# Changes to a minibinder against a RusA endodeoxyribonuclease

The starting design was a 63-residue minibinder with an acidic N-terminal loop and two helices, which lay along a helical face of a RusA family crossover junction endodeoxyribonuclease from Polycladomyces. All structures and outcomes here were computed, and none was tested experimentally.

Target: MNRFTFTVAGRCVPAPRMTYRGKRSPKVLRYMSYRHDVAWAAKAAKVPRFDGPVAVKMDIYLLKYGKEGDIDNMQKIILDALNGIAWSDDRQVAEIHARKHYVTTPQKEQVQVTVTKYTPEKEVATG

Starting design: DDEEDEDDDPENPEDLLRYLFRRFLRFLRFNGDGMGNPAIFELMLEHAKFYISLMLYVIFFFQ

Backbone model:
Amino acid sequence: MNRFTFTVAGRCVPAPRMTYRGKRSPKVLRYMSYRHDVAWAAKAAKVPRFDGPVAVKMDIYLLKYGKEGDIDNMQKIILDALNGIAWSDDRQVAEIHARKHYVTTPQKEQVQVTVTKYTPEKEVATG
Amino acid sequence: DDEEDEDDDPENPEDLLRYLFRRFLRFLRFNGDGMGNPAIFELMLEHAKFYISLMLYVIFFFQ
Repeated sequence: MNRFTFTVAGRCVPAPRMTYRGKRSPKVLRYMSYRHDVAWAAKAAKVPRFDGPVAVKMDIYLLKYGKEGDIDNMQKIILDALNGIAWSDDRQVAEIHARKHYVTTPQKEQVQVTVTKYTPEKEVATG
Repeated sequence: DDEEDEDDDPENPEDLLRYLFRRFLRFLRFNGDGMGNPAIFELMLEHAKFYISLMLYVIFFFQ
């Protein structure tokens, strides 16, 4: 099996810009909690540790209001969480696809993550 | 750009505890039907332990 999908409930927390040097701040603790949620969902879905290149797809569902985090910071927390679970080194990530989707209720806020084996020279034959 | 996050309200411990508790409740609601699987149950216990530890840290060290 070379394709795994899992869902993380709740609003995605973008990675903080501030240095984490010093004490644990409220922003860092929220980041840690969401990162742990992503890691849990991956483990529950039995995402393996890939030994080669991977592709990561992220569908991020957000309630549209005011300011929201940038998509690259939302990518970062998800990739941070999967490092050490789905791969050993971020350099294994050969393809990233991230998309925002807007929803109408807070209960629909979530992220759907798909991790697949990336095979650049040979088109993947799926059966 | 560089002005947007500089004036964030400092989050007080009560709001942070409320946030963590709400995330844990949402986790239980979303994933609670998996408790019949022993492997999933064990992962859920570890996740609960993580959240309990984090909330205790806020109670005792965010004063």

The binder's first helix ran from target Pro26 and Arg30 to a strand carrying Thr7 and Ala9. Its second helix followed target Leu29, Ser33, His36 and Trp40. Between these largely nonpolar contacts, binder Arg23, His47 and Tyr51 converged on target Asp37. Each new design was made from, and compared with, the best so far, called the working design.

## Phe50Leu and Tyr51Phe

Together, Phe50Leu and Tyr51Phe were expected to hurt badly. In the second helix, Phe50 had covered target Met32, Ser33 and His36, while Tyr51 hydrogen-bonded to target Asp37. The changes removed a ring and a hydroxyl, but the model could not place this binder reliably, leaving their separate effects unknown.

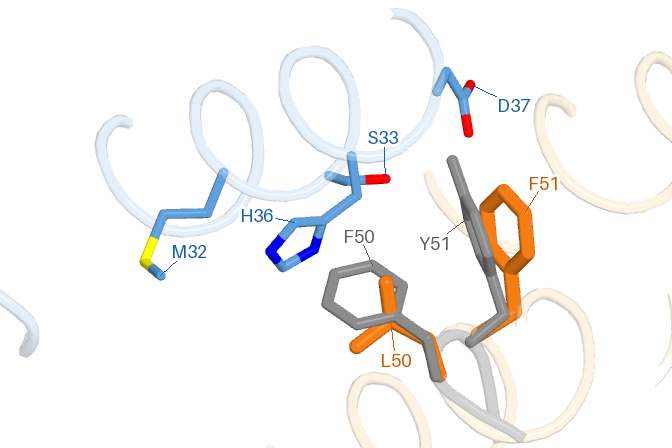
Phe50Leu and Tyr51Phe by target Met32, Ser33, His36 and Asp37, with old side chains gray, new ones orange and target residues blue. Dashes in these pictures mark polar contacts in a single prediction; a bond that most other predictions lack is treated as absent in the text.

## Phe27Ile and Leu43Met

Phe27Ile with Leu43Met left predicted affinity about level and was not kept. Met43 preserved leucine's contacts with target Trp40, Lys43 and Ala44. Ile27 lost its hold on Trp40, but binder Phe30 moved against that ring, perhaps compensating.

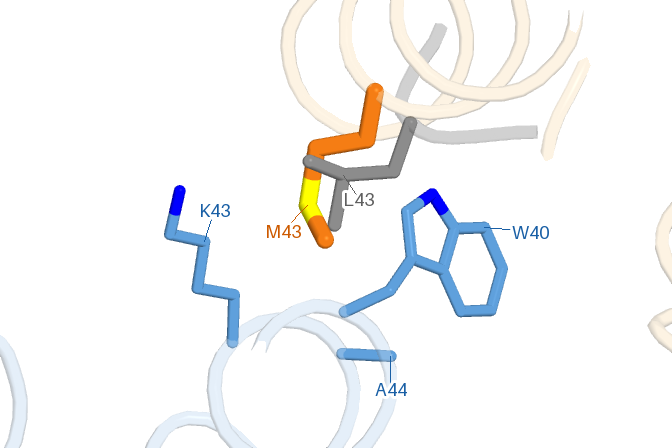
Leu43Met beside target Trp40, Lys43 and Ala44.

## Pro10Ala and Leu20Phe

Pro10Ala and Leu20Phe gave a better predicted binder, which became the working design. Neither residue at loop position 10 made steady contact. In the first helix, Leu20 had only grazed target Ser33, whereas Phe20 lay against target Leu29, Arg30 and Ser33. The larger ring probably filled spare room, though the loop change may have contributed.

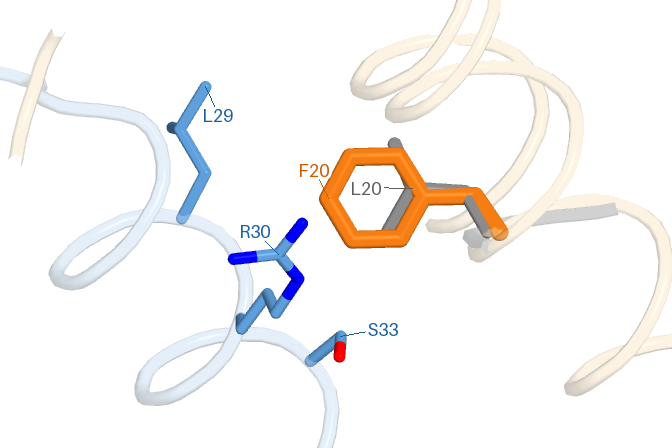
Leu20Phe beside target Leu29, Arg30 and Ser33.

## Phe20Met and Phe62Gly

Predicted affinity fell with Phe20Met and Phe62Gly. Met20 retained only target Leu29. Near the binder's C-terminus, glycine gave up the ring's contacts with target Arg24, Ser25, Pro26 and Leu29. Both changes plausibly uncovered surface around Leu29.

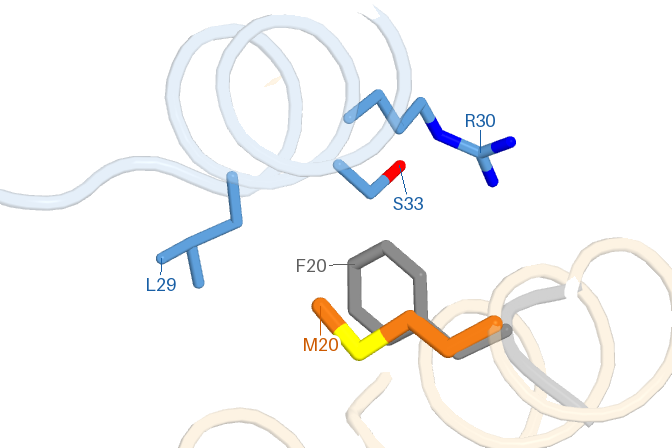
Phe20Met beside target Leu29, Arg30 and Ser33.

## Glu11Leu and Arg23Tyr

The design with Glu11Leu and Arg23Tyr was a far poorer predicted binder, with no dependable placement. Loop residue Glu11 had rested on target Pro26. Arg23 had formed a salt bridge with target Asp37, hydrogen-bonded to the Ala9 backbone and leaned on Tyr34. Losing its positive charge seemed the likelier cause.

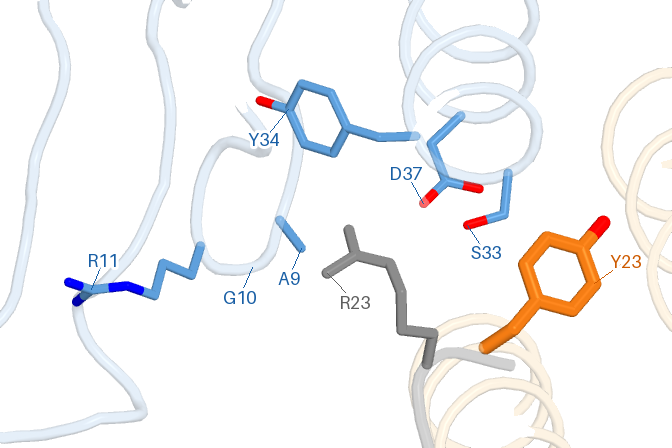
Arg23Tyr, laid onto the earlier design's pose, near target Ala9, Tyr34 and Asp37.

## Asp5Thr and Phe50Gln

Asp5Thr and Phe50Gln sharply lowered predicted affinity. Thr5 brushed target Lys27, where aspartate had made no steady contact. Gln50 hydrogen-bonded to target His36 but left Ser33, and binder His47 lost its own bond to His36. A polar amide apparently made a poor substitute for the ring.

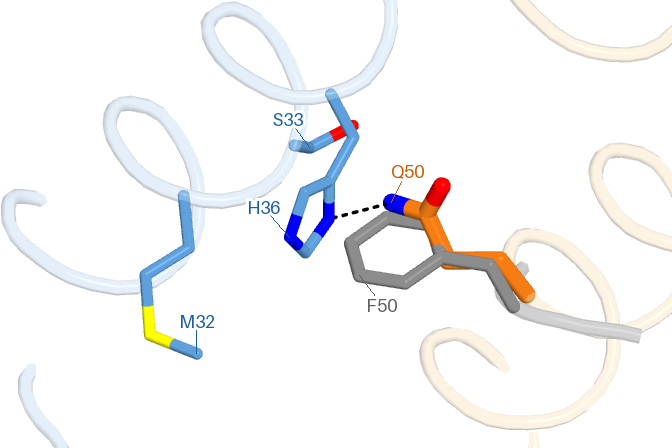
Phe50Gln beside target Met32, Ser33 and His36.

## Tyr51Ala and Val58Ile

With Tyr51Ala and Val58Ile, the design was expected to be a weaker binder. Position 58 only skimmed target Leu29 either way. Ala51 reached neither target Ser33 nor Asp37, and binder Arg23 lost its Ala9 and Tyr34 contacts, suggesting that tyrosine helped organize the polar center.

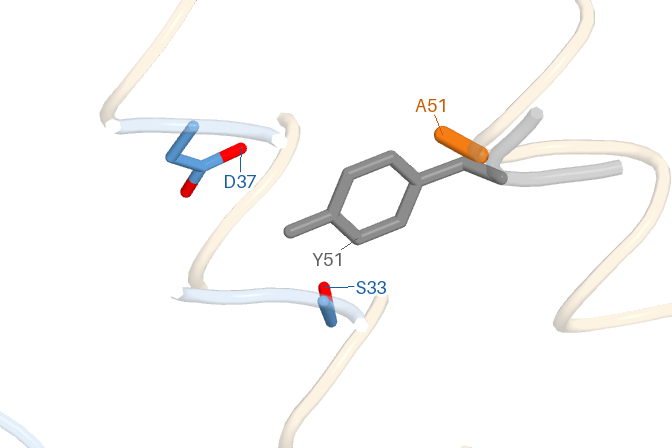
Tyr51Ala beside target Ser33 and Asp37.

## Ile40Ala and Phe50Trp

Ile40Ala plus Phe50Trp was expected to hurt greatly. In the second helix, Ala40 fell short of target Ala44. Trp50 added target Met32 to its contacts, but binder Met44 came off target Trp40 and binder Leu54 off Ser33. The bulkier ring or the shortened side chain may have unseated the helix.

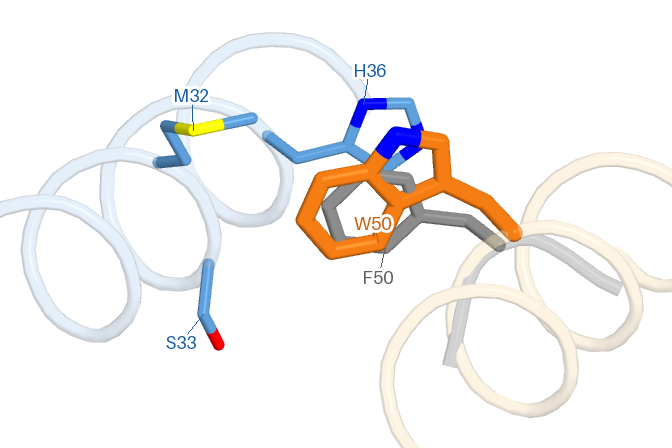
Phe50Trp beside target Met32, Ser33 and His36.

## Glu3Asp and Asp5Ala

Glu3Asp and Asp5Ala made little difference to predicted affinity and were set aside. Neither original loop residue had a steady partner. Afterward, Asp3 merely grazed target Tyr20 and Lys27, and Ala5 remained free.

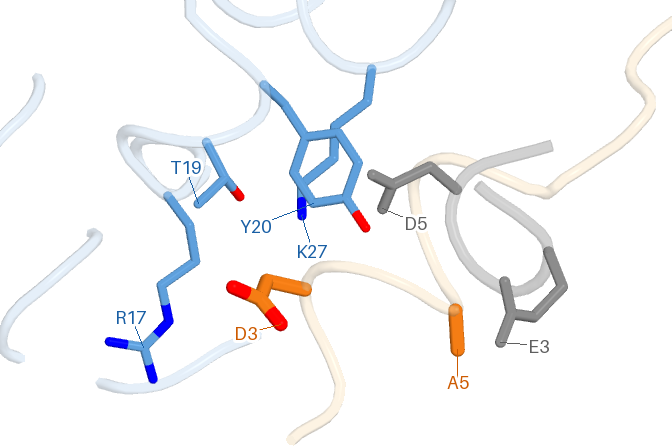
Glu3Asp and Asp5Ala near target Tyr20 and Lys27, with the old binder laid onto the new pose.

## Glu46Gln and Phe62Met

Predicted affinity dropped steeply with Glu46Gln and Phe62Met. In the second helix, Gln46 lost glutamate's hydrogen bond to target His36, and neighboring His47 lost its bond to target Asp37. Met62 kept target Pro26 and Leu29 but released Arg24 and Ser25. Either the polar center or the reduced packing could have been responsible.

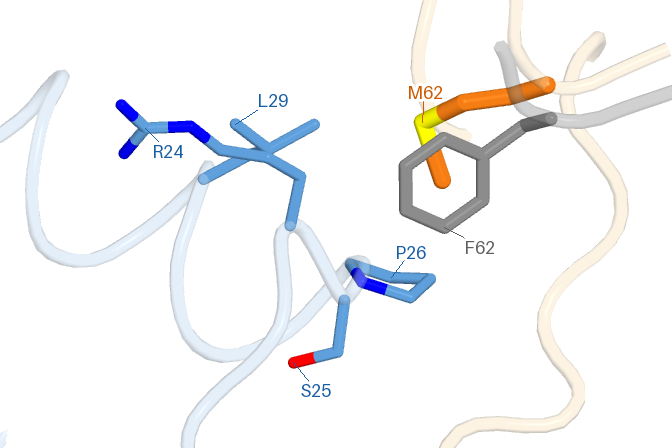
Phe62Met beside target Arg24, Ser25, Pro26 and Leu29.

## Arg23Phe and Leu54Ile

Arg23Phe with Leu54Ile produced a much poorer predicted binder. Phe23 offered neither the salt bridge to target Asp37 nor the bond to the Ala9 backbone. In the second helix, beta-branched Ile54 hardly reached target Leu29 and Ser33, which leucine had covered. As with Tyr23, an uncharged ring seemed ill suited to the site beside Asp37.

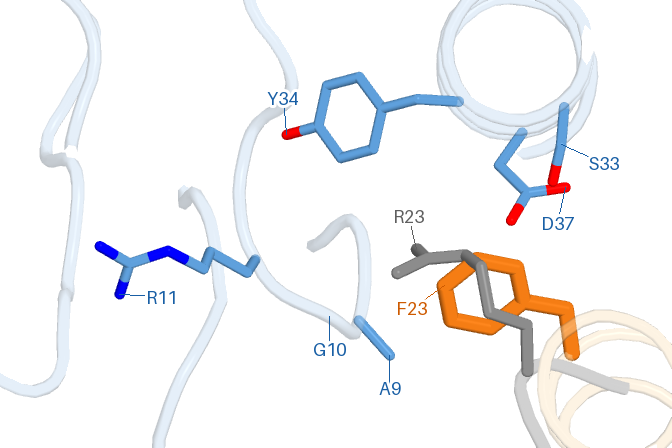
Arg23Phe near target Ala9, Ser33, Tyr34 and Asp37.

## Phe27Met and Phe30Ser

Phe27Met and Phe30Ser were expected to weaken binding. Met27 kept target Trp40 and added Asp37 and Ala41, while little Ser30 lost the target strand at Thr7 and Ala9. Since Ile27 had been tolerated, the missing Phe30 ring was the stronger suspect.

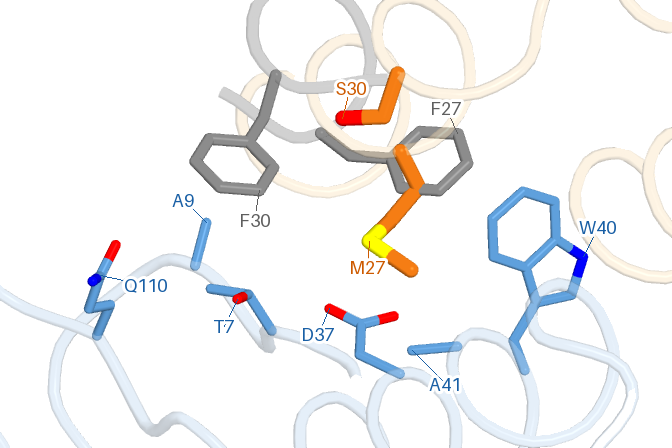
Phe27Met and Phe30Ser near target Thr7, Ala9, Asp37, Trp40 and Ala41.

## Asp5Ala and Glu46Asp

Asp5Ala with Glu46Asp was expected neither to help nor to hurt, and was not adopted. Position 5 still had no steady contact. The shorter Asp46 lost the hydrogen bond to target His36, so that bond alone probably did not explain the drop in the Gln46 design.

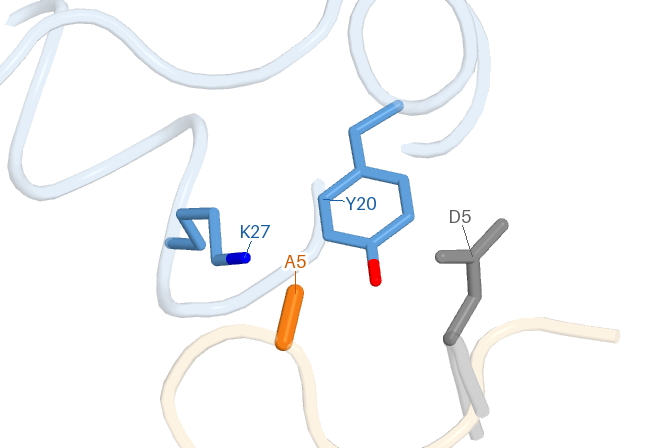
Asp5Ala near target Tyr20 and Lys27, with the old binder laid onto the new pose.

## Asp5Ala and Asp7Asn

Predicted affinity rose with Asp5Ala and Asp7Asn, making this the working design. Previously without steady contacts, position 5 now brushed target Leu63 and Pro106, and position 7 target Arg30. The backbone of binder Asp8 gained a hydrogen bond to Arg30. Shedding negative charge may have let the loop settle. Ala5 had appeared in two neutral designs, pointing to Asn7 or the combination.

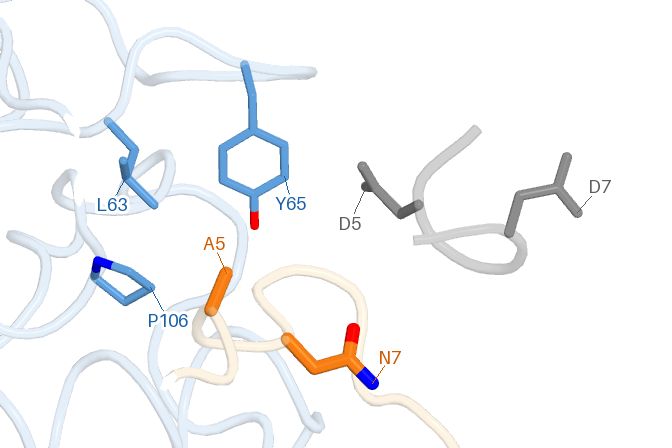
Asp5Ala and Asp7Asn near target Leu63, Tyr65 and Pro106, with the old binder laid onto the new pose.

## Glu3Tyr and Phe62Met

Glu3Tyr and Phe62Met were expected to make a stronger binder, and both entered the working design. Tyr3 rested on target Gln107, which glutamate had only skimmed, and binder Phe50 regained target Met32. Met62 held target Pro26 and Leu29 but lost Ser25. The tyrosine plausibly supplied the gain, while methionine appeared at least tolerable in this setting.

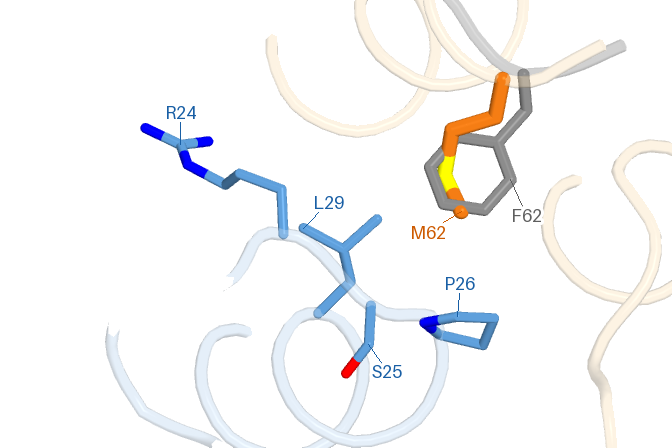
Phe62Met beside target Arg24, Ser25, Pro26 and Leu29.

## Ala39Glu and Ile59Leu

Predicted affinity held steady with Ala39Glu and Ile59Leu, so the working design stood. Both sat in the second helix without steady target contacts beforehand. Leu59 gained none, and Glu39 formed a salt bridge with target Lys46, as binder Phe50 slipped off Met32. Water may have screened this peripheral charge pair.

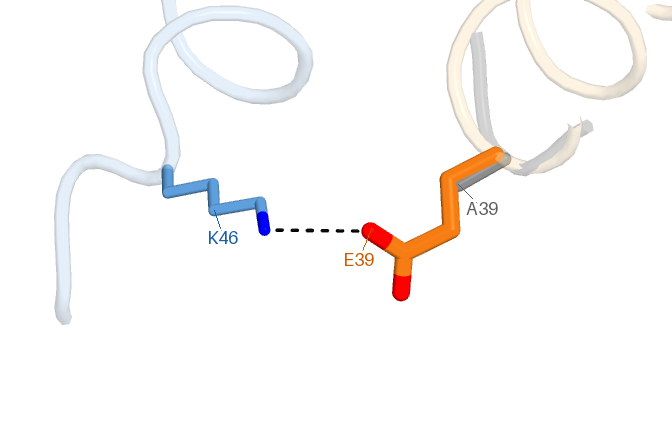
Ala39Glu beside target Lys46.

## What the target wants

The best design carried Glu3Tyr, Asp5Ala, Asp7Asn, Pro10Ala, Leu20Phe and Phe62Met. It was a far better predicted binder than the start, with a confidently modelled interface.

Final design: DDYEAENDDAENPEDLLRYFFRRFLRFLRFNGDGMGNPAIFELMLEHAKFYISLMLYVIFFMQ

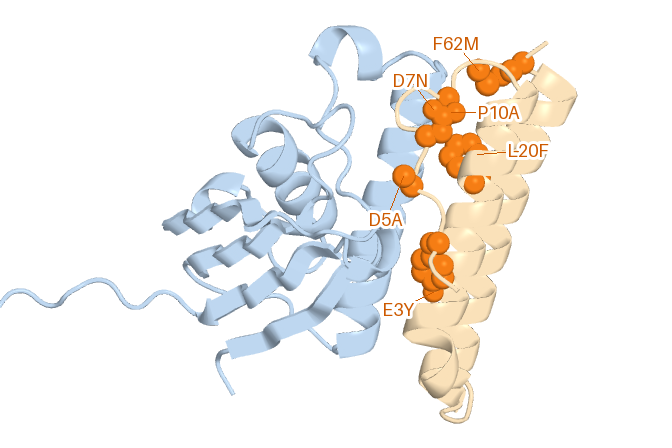
The final complex, with the target pale blue, the binder pale orange and side chains that differ from the start as orange spheres.

Changes came in pairs, so preferences at single positions remained inferences. The predictions favored a polar center, with binder Arg23, His47 and Tyr51 bonded to target Asp37. Around it they favored phenylalanine at binder position 20 against target Leu29 and Arg30, at 30 against the strand, and at 50 against Ser33 and His36. Nonpolar side chains at binder positions 40, 43 and 44 covered target Trp40 and Ala44, while Leu54 and either Phe62 or Met62 covered the Ser33 to Pro26 stretch.

The predictions also favored a less acidic N-terminal loop with tyrosine at position 3, though binder Asp8 and Asp9 remained, paired with target Arg11 and Lys67. Binder positions 27 and 43 appeared to tolerate other nonpolar residues. The changes to avoid, on these predictions, were aromatic replacements for Arg23, leucine, glutamine or tryptophan for Phe50, and tiny side chains at positions 30, 51 and 62.